The site on this target, a DUF2294 domain-containing protein from Bacillales, posed a problem of mixed chemistry. Its helices set leucines and a histidine among charged side chains, with a loop and a strand alongside, so a binder had to cover nonpolar surface without stranding the polar groups around it.

The target sequence: MDIIENQTETKKLLAHLYNDISIDLFGGGTTLLKVSFLESESLITMQARHKKAPRSNALEEAAPELKQQVDFRLSQLYKQRMKQRLEEDFHWEIESLFRDYDGPTQTAFTNIKLR

The starting antibody Fv: VH: EVQLVESGGGLVQPGGSLRLSCAASGFTFSDLIMNWVRQAPGKGLEWVGEINRSDFGGTTHYAESVKGRFTISRDDSKNSLYLQMNSLKTEDTAVYYCARLDFPSYRERRLRNDKDPWGQGTTVTVSS VL: DIVMTQTPLSLSVTPGQPASISCKSSQSFPEDQPLSQINWVLQKPGQSPQRLIYEADSRDSGVPDRFSGSGSGTDFTLKISRVEAEDVGVYYCMQDLETPTFGQGTKLEIK

In silico complex, binder last:
């Protein structure tokens, strides 16, 4: 199925999938979630805001480098699960998937490049 | 088939107490945030409170009009939601509904099985 | 709490004609949210409430396509392209961005 055939429905499915994975990994969903298609680039961009976990503030104060390592590892795990679900559920071919999380703004970007 | 069935309504004097129950069937109750909503005679819908999933701490939130008097609890082993109402006032007279108000899960949306159930309601009358 | 203000509070419509119900929030909602926390609920006479629209513009299962939701920011609209007799009842908008709140309701009647 062409991903542009029903953009509104596809955006909602992707947003629900994003939240499913977020709940599973972080114990909560998002407070903001935007999905954009750049069709000429075969690119999907997801911008999300996540509430800080209660322990996150204490870890950031006590061990900021460890906090960075934890955030990086969670982003890698998130990328793996998102890619798996997109390939299995949407039957998409993923060229690359990038994700980063900015703790101070509680914002994550996830960029999905399709083949 | 998904069903929500409220019970426990009745007539009670001001200052009294009453406990409402909501029995759920046809879905995984433990995955849901559950709500109580009420409707006074001839009036609109008013949210009463919510209880989060047990694996998210089972935290509760209440409308200001009932805070401190009402307590929501759940028993996931019985697929049941409860509303304990204490210090009842005449303005608490209403039909009480249990409901799921959140958006559907990914699976529900994917399968187009996204109906949001409401129960039939149970009537509480607070009168001298 | 976010206040949801509906207009009109009562609407009398000839069958086959369109209807439009406005819901205005006291706070701006983020735009371009596929999971918008704006819902529309219908309560038919003598019945329990039932969700009609969720996520601002998603019809619940079994809801006819003559119903559509739209809006952003503070202004949200429910439209019925051709009102039928079965559409009578009270329509509520509801937000779930924070503590859930309902609009006052709009009673739809057939003229």
């Amino acid at each position: 199925m062409d991903i542009i055939e029903n953009q509104t429905e596809t955006k909602k499915l992707l947003a629900h999938l994003y939240n499913d994975i977020s709940i599973d990994l972080f114990g909560g969903g998002t407070t903001l979630l935007k999905v954009s298609f750049l069709e000429s680039e075969s690119l999907i961009t997801m911008q999300a805001r996540h509430k800080k976990a209660p322990r996150s503030n204490a870890l950031e104060e006590a061990a900021p480098e460890l906090k960075q390592q934890v955030d990086f590892r969670l982003s890698q795990l998130y990328k793996q699960r998102m890619k798996q679900r997109l390939e299995e559920d949407f039957h998409w071919e993923i060229e690359s998937l990038f994700r980063d999380y900015d703790g101070p703004t509680q914002t994550a970007f996830t960029n999905i490049k399709l083949r | 088939e998904v069903q929500l069935v409220e019970s426990g309504g009745g007539l009670v004097q001001p200052g009294g107490s009453l406990r409402l129950s909501c029995a759920a069937s046809g879905f995984t109750f433990s995955d849901l945030i559950m709500n109580w909503v009420r409707q006074a005679p001839g009036k609109g819908l008013e949210w009463v409170g919510e209880i989060n999933r047990s694996d998210f701490g089972g935290t509760t939130h209440y409308a200001e009009s009932v805070k401190g008097r009402f307590t929501i609890s759940r028993d996931d082993s019985k697929n049941s939601l409860y509303l304990q109402m204490n210090s009842l006032k005449t303005e608490d007279t209403a039909v009480y509904y249990c409901a799921r108000l959140d958006f559907p899960s990914y699976r529900e949306r994917r399968l187009r099985n996204d109906k949001d159930p409401w129960g039939q309601g149970t009537t509480v009358t607070v009168s001298s | 709490d976010i206040v949801m203000t509906q207009t009109p509070l009562s609407l009398s419509v000839t069958p086959g004609q369109p209807a439009s119900i406005s819901c205005k929030s006291s706070q701006s909602f983020p735009e371009d949210q596929p999971l918008s926390q704006i819902n529309w609920v219908l309560q038919k006479p003598g019945q329990s409430p039932q969700r009609l629209i969720y996520e601002a513009d998603s019809r619940d299962s079994g809801v006819p396509d003559r119903f559509s939701g739209s809006g952003s920011g503070t202004d949200f609209t429910l439209k019925i392209s051709r009102v039928e007799a079965e559409d009578v009842g009270v329509y509520y908008c509801m937000q779930d961005l924070e503590t859930p709140t309902f609009g006052q309701g709009t009673k739809l009647e057939i003229k």

Numbering runs sequentially along each chain, not by an antibody scheme. All structures and outcomes here were computed predictions, and none was measured at the bench.

At the start, heavy-chain CDR-H3 lay across the target's helices around His16. Light-chain CDR-L2 met target Lys12, and CDR-L1 reached the strand at Leu32 and Leu33. Each round tested an edit on the current lead, initially this design.

## Round 1: heavy-chain F56Q

Heavy-chain Phe56, in CDR-H2, rested against target Ile23 and Gly27. With glutamine there, predicted binding was reduced. No reliable pose emerged, but a flexible amide was probably a poor substitute for a flat, nonpolar ring.

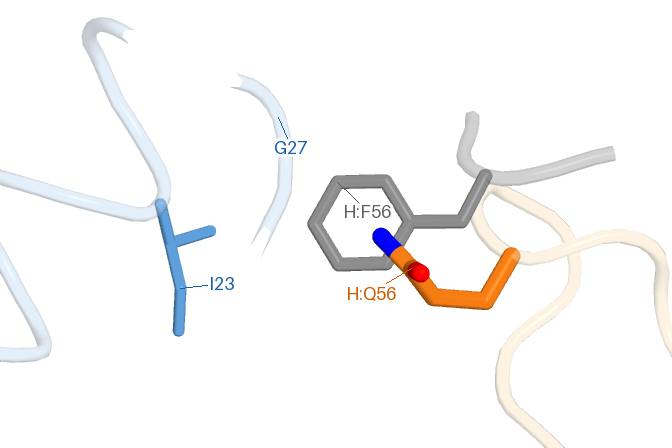
Heavy-chain F56Q, with the old side chain in gray, the new one in orange, and target Ile23 and Gly27 in blue. Here and below, any dashes link polar atoms that lie close in one sampled model; the text goes by what most predictions agree on, which may be fewer bonds.

## Round 2: light-chain Q33Y

In CDR-L1, Gln33 touched target Leu32 and hydrogen-bonded to the backbone of Leu33. Predicted affinity fell sharply with tyrosine. The complex could not be placed with confidence, though the ring may have been too bulky to sit beside the strand.

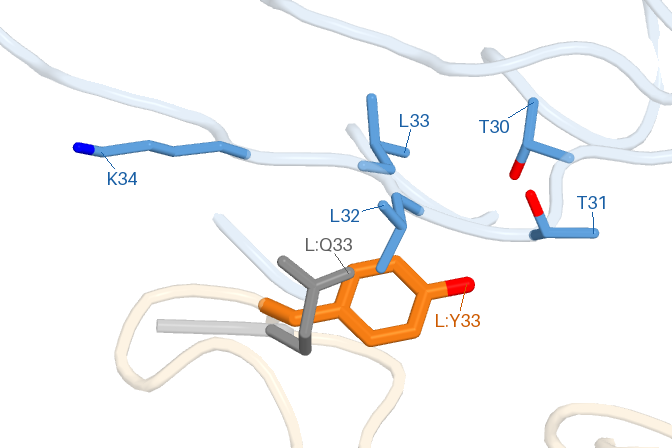
Light-chain Q33Y beside target residues Thr30 to Lys34.

## Round 3: light-chain L35S

Leu35, in the same light-chain loop, covered target Ala15 and His16. Serine was predicted to diminish binding. It only grazed Ala15, and although light-chain Pro30 picked up target Leu33, light-chain Glu55 lost its salt bridge and backbone hydrogen bond to target Lys12. Leucine's bulk likely helped seat the light chain on the helix.

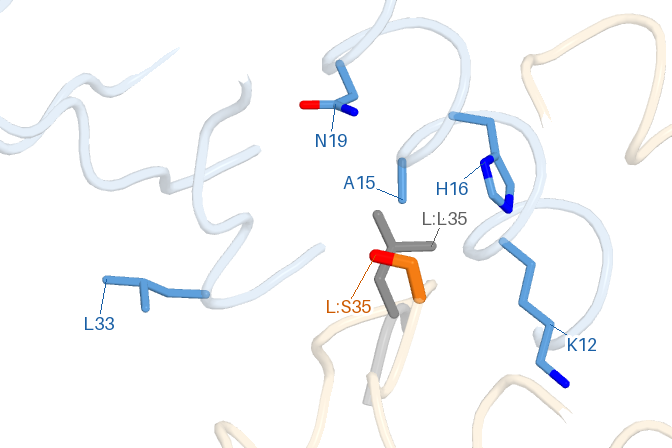
Light-chain L35S with target Lys12, Ala15, His16, Asn19 and Leu33.

## Round 4: light-chain S58L

Ser58 in CDR-L2 hydrogen-bonded to target Lys12. Replacing it with leucine was predicted to be severely damaging. There was no trustworthy pose to inspect, but leucine would plausibly have crowded the lysine's charge while offering it no partner.

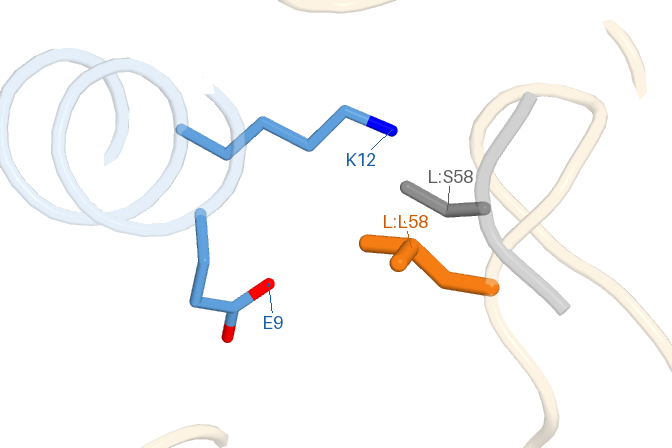
Light-chain S58L near target Glu9 and Lys12.

## Round 5: light-chain S58D

The same serine, partner to target Lys12, next became aspartate. Predicted binding was essentially unchanged, and the edit was not kept. Aspartate formed a salt bridge with Lys12, while light-chain Glu55 lost its backbone hydrogen bond to it. With light-chain Glu55 and Asp57 already pairing with that lysine, a third acid probably had little to add.

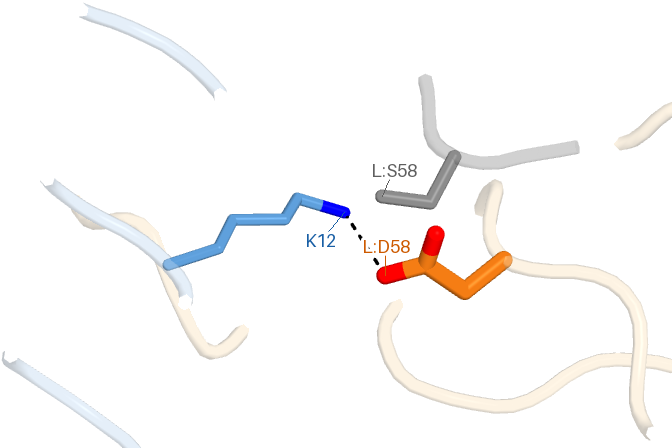
Light-chain S58D with target Lys12.

## Round 6: light-chain Y54N

Tyr54, a light-chain framework residue, only brushed target Lys12. Predicted affinity fell when it became asparagine. The new side chain was just as marginal a contact, but neighbouring Glu55 lost its salt bridge to the target lysine, suggesting that the ring had helped position CDR-L2.

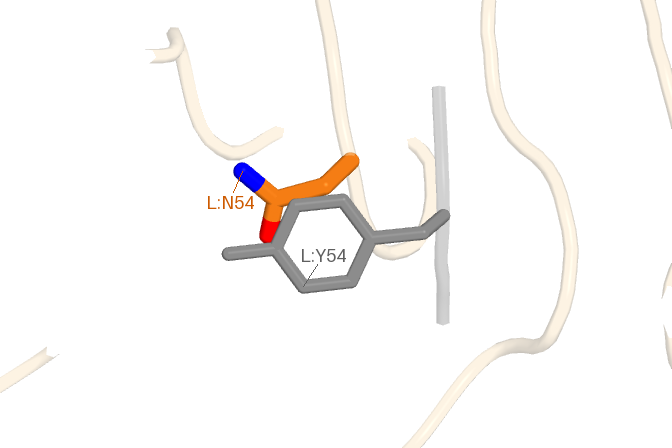
Light-chain Y54N, with no target residue near enough to be drawn.

## Round 7: heavy-chain Y106L

Tyr106 in CDR-H3 nestled among target Leu13, His16, Leu17, Asp20, Asp89 and Phe90, with a hydrogen bond to Asp89. Leucine greatly reduced predicted binding. The pose became uncertain, perhaps because a shorter, branched side chain could not fill a space suited to a ring.

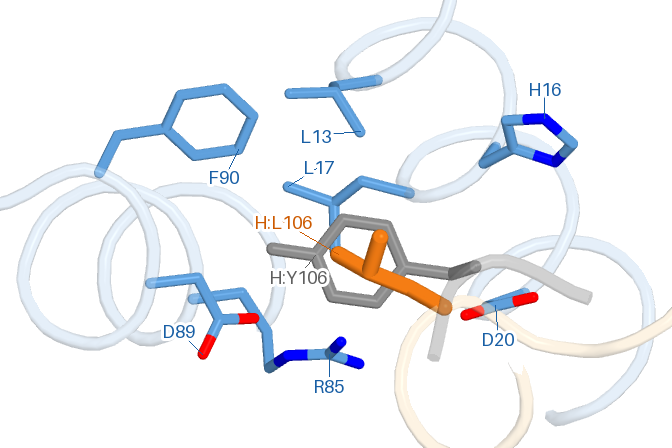
Heavy-chain Y106L among target Leu13, His16, Leu17, Asp89 and Phe90.

## Round 8: heavy-chain Y106R

Arginine then replaced the same tyrosine in its pocket of target leucines, rings and aspartates. This was predicted to diminish binding steeply, and no dependable pose resulted. Any attraction to target Asp20 or Asp89 presumably could not repay the cost of putting a charge against the nonpolar lining.

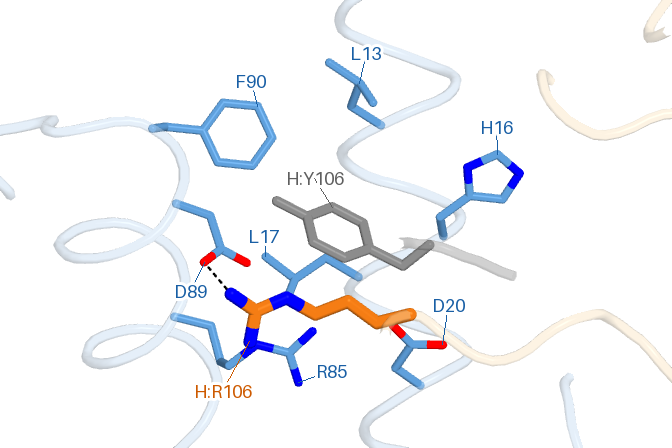
Heavy-chain Y106R with target residues including Leu13, Asp20, Arg85 and Asp89.

## Round 9: light-chain P34E

Pro34 in CDR-L1 lay against target Lys11, Lys12 and Ala15. With glutamate, predicted binding improved, and this design became the current lead.

Glu34 touched target Lys11, Ala15, Lys34 and Val35, made a backbone-to-backbone hydrogen bond with Leu33, and hydrogen-bonded to the backbone of Val35. Light-chain Gln33 meanwhile gave up its own bond to target Leu33. Proline lacks a backbone NH, so its removal may have let the loop pair directly with the strand. No salt bridge appeared, which left the role of the charge unclear.

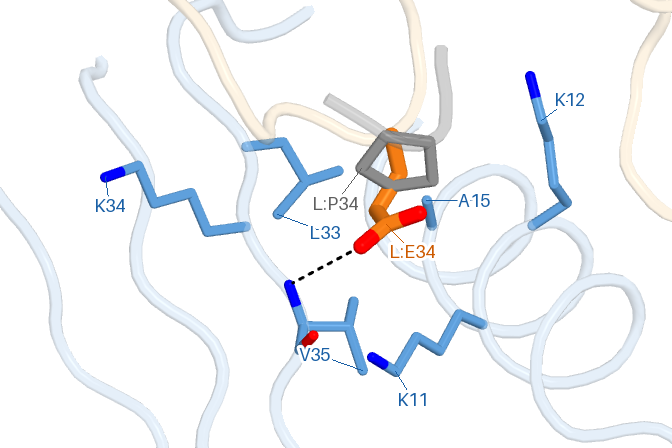
Light-chain P34E with target Lys11, Lys12, Ala15 and Leu33 to Val35.

## Round 10: heavy-chain Y106F

In the current lead, heavy-chain Tyr106 contacted target Leu13, His16, Leu17, Asp89 and Phe90, and its backbone hydrogen-bonded to Asp20. Phenylalanine was predicted to be tolerated, without a gain, so tyrosine stayed. All those contacts survived, and heavy-chain Arg110 added a hydrogen bond to the backbone of target Asp89. Set beside leucine and arginine, this suggested that the ring mattered and the hydroxyl was dispensable.

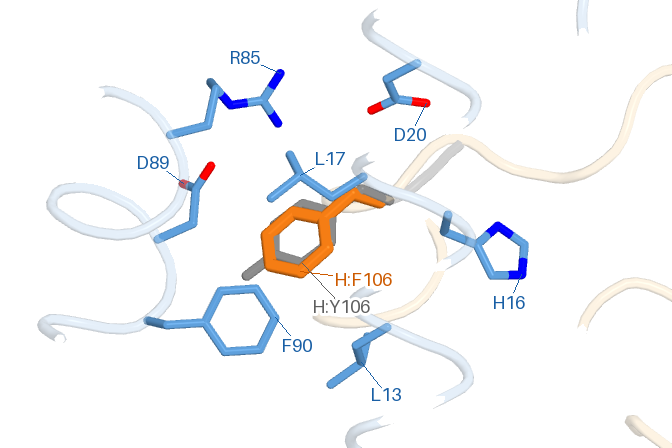
Heavy-chain Y106F among target Leu13, His16, Leu17, Asp20, Asp89 and Phe90.

## Round 11: light-chain P30D

Pro30 in CDR-L1 leaned on target Leu32. Aspartate left predicted affinity about level and was not carried forward. It kept that contact and formed a salt bridge with target Arg49, but light-chain Glu34 lost its hydrogen bond to target Val35. The two changes may have cancelled.

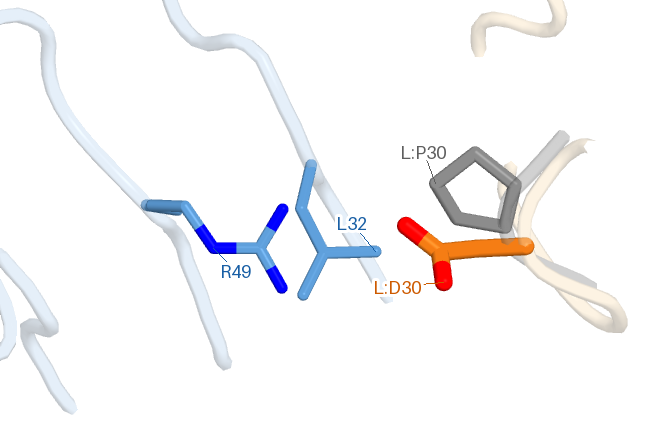
Light-chain P30D with target Leu32 and Arg49.

## Round 12: light-chain Q37Y

Gln37, also in CDR-L1, skimmed target Thr30 and Thr31. With tyrosine, predicted binding was much the same, and the current lead stood. The new residue lay on Thr31 and hydrogen-bonded to the backbone of Thr30. Light-chain Gln33 regained its bond to target Leu33, and light-chain Leu97 reached target Thr31. The contacts did not explain why these additions brought no benefit.

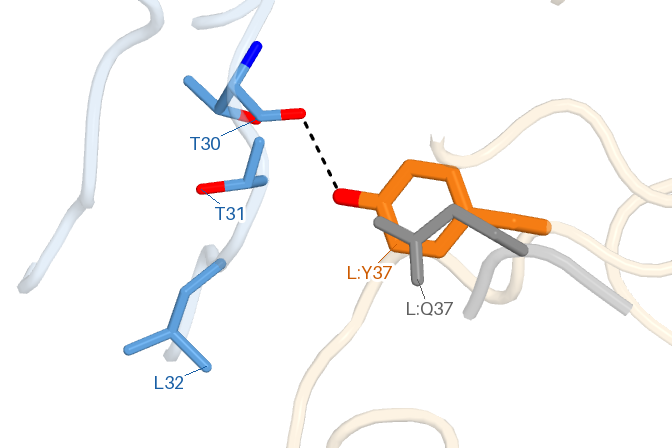
Light-chain Q37Y beside target Thr30, Thr31 and Leu32.

## Round 13: heavy-chain P104G

Pro104 in CDR-H3 pressed against target His16 and hydrogen-bonded to it through its own backbone. Glycine was predicted to be highly damaging. The pose shifted, leaving the glycine in faint contact with target Asn19. Heavy-chain Tyr106 lost target Leu13 and His16, and heavy-chain Arg53 lost its salt bridge to target Asp24, although light-chain Leu97 gained target Thr31. Proline's rigidity had likely held the loop in register.

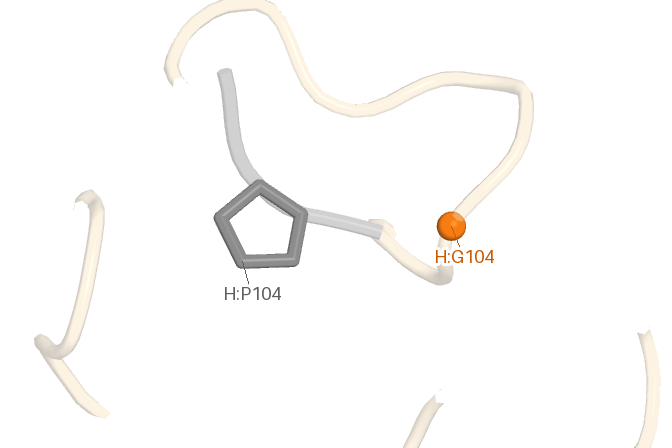
Heavy-chain P104G, with the old binder overlaid on the new pose and no target residue close enough to be drawn.

## Round 14: heavy-chain F56Y

Heavy-chain Phe56 by now sat against target Leu25, Phe26 and Gly27. Adding a hydroxyl lowered predicted affinity. Tyrosine scarcely reached target Ile23 and Gly27. Heavy-chain Arg53 lost its salt bridge to target Asp24 and light-chain Leu35 left target Asn19, while heavy-chain Tyr106 and Arg110 gained hydrogen bonds to target Asp89. As with glutamine, a polar group seemed ill suited to this patch.

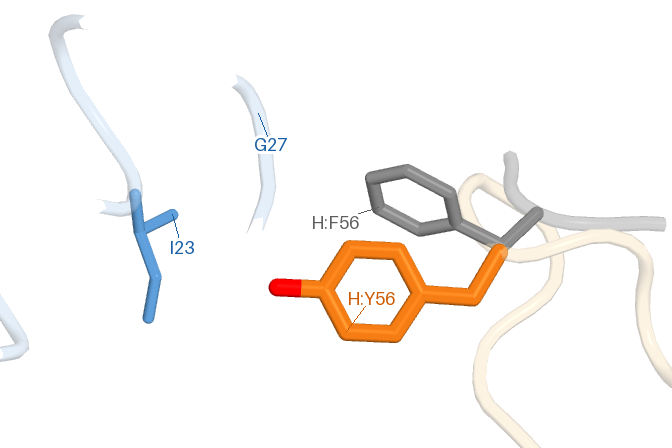
Heavy-chain F56Y near target Ile23 and Gly27, with the old binder overlaid on the new pose.

## Round 15: heavy-chain R109Y

Arg109 in CDR-H3 formed a salt bridge with target Glu9 and lay along Lys12, Leu13 and His16, its charge close to the lysine's. Predicted affinity rose with tyrosine, and the edit joined light-chain P34E in the current lead.

Tyr109 covered the same target residues and both touched and hydrogen-bonded to Glu9, whose salt bridge passed to heavy-chain Arg112. Light-chain Gln33 recovered its bond to target Leu33, and light-chain Leu97 met target Thr31. The ring probably relieved repulsion from target Lys12 while keeping the helix covered.

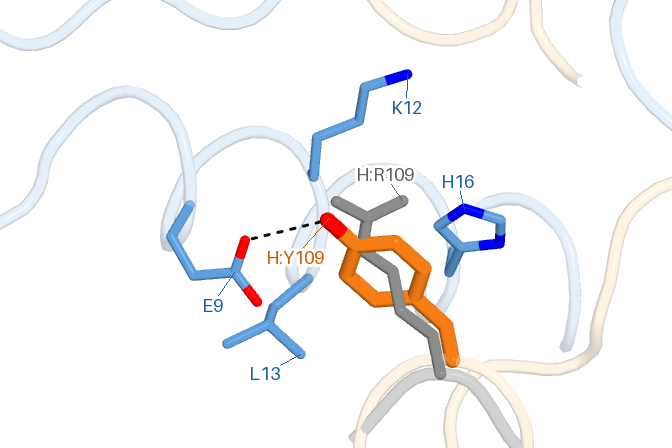
Heavy-chain R109Y with target Glu9, Lys12, Leu13 and His16.

## Round 16: light-chain Q33D

Light-chain Gln33 again touched target Leu32 and bonded to the backbone of Leu33. Aspartate reduced predicted binding. It kept both interactions, but heavy-chain Pro104 stopped packing against target His16, and light-chain Gln37 moved its hydrogen bond from the backbone of target Thr31 to that of Thr30. The shorter, charged side chain may have held the strand at a cost to the fit elsewhere.

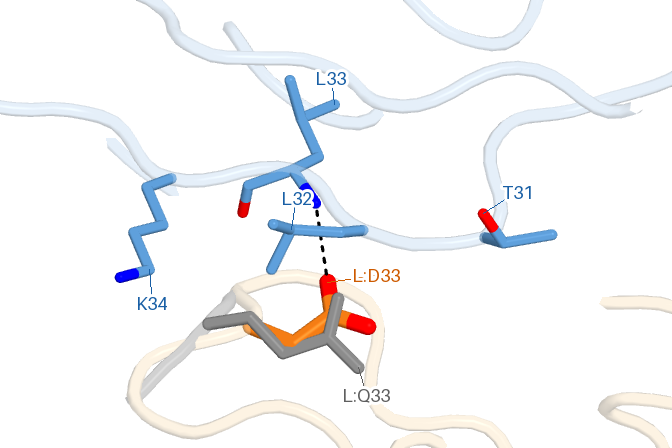
Light-chain Q33D beside target residues Thr31 to Lys34.

## The resulting design

The best design overall carried light-chain P34E/heavy-chain R109Y, and its predicted binding was greatly improved over the start, with a confidently modelled interface.

Its sequence: VH: EVQLVESGGGLVQPGGSLRLSCAASGFTFSDLIMNWVRQAPGKGLEWVGEINRSDFGGTTHYAESVKGRFTISRDDSKNSLYLQMNSLKTEDTAVYYCARLDFPSYREYRLRNDKDPWGQGTTVTVSS VL: DIVMTQTPLSLSVTPGQPASISCKSSQSFPEDQELSQINWVLQKPGQSPQRLIYEADSRDSGVPDRFSGSGSGTDFTLKISRVEAEDVGVYYCMQDLETPTFGQGTKLEIK

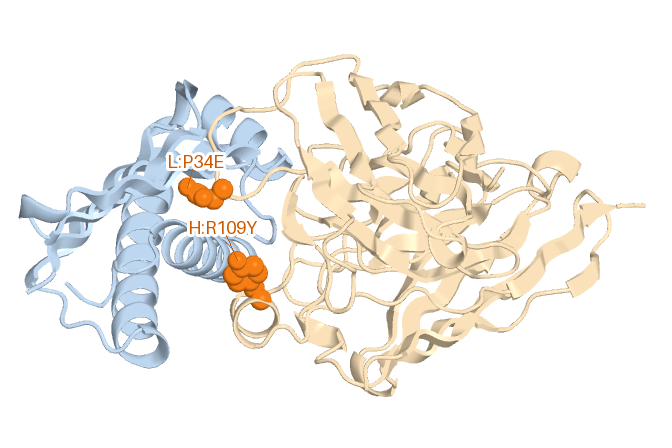
The whole final complex, with the target in pale blue, the binder in pale orange and the side chains that differ from the start as orange spheres.

## What the target wanted

On the helices, the predictions favored an aromatic CDR-H3: tyrosine or phenylalanine at heavy-chain 106 in the pocket by target Leu13 and Phe90, tyrosine rather than arginine at heavy-chain 109 beside target Lys12, and rigid heavy-chain Pro104 against target His16. In CDR-H2 they favored the plain ring of Phe56, with Arg53 paired to target Asp24.

On the light chain, they favored Gln33 and Glu34 bonding to the backbone of the target's strand, and nonpolar Leu35 against its helix. Around target Lys12 they preferred light-chain Glu55 with Tyr54 beside it, and a small polar or acidic residue at light-chain 58.

The predictions disfavored losing the ring at heavy-chain 106 or light-chain 54, loosening heavy-chain 104, and adding polarity at heavy-chain 56. On the light chain they also argued against tyrosine or aspartate at 33, serine at 35 and leucine at 58. Extra salt bridges or hydrogen bonds from light-chain 30, 37 and 58 were tolerated, but did not by themselves raise predicted affinity.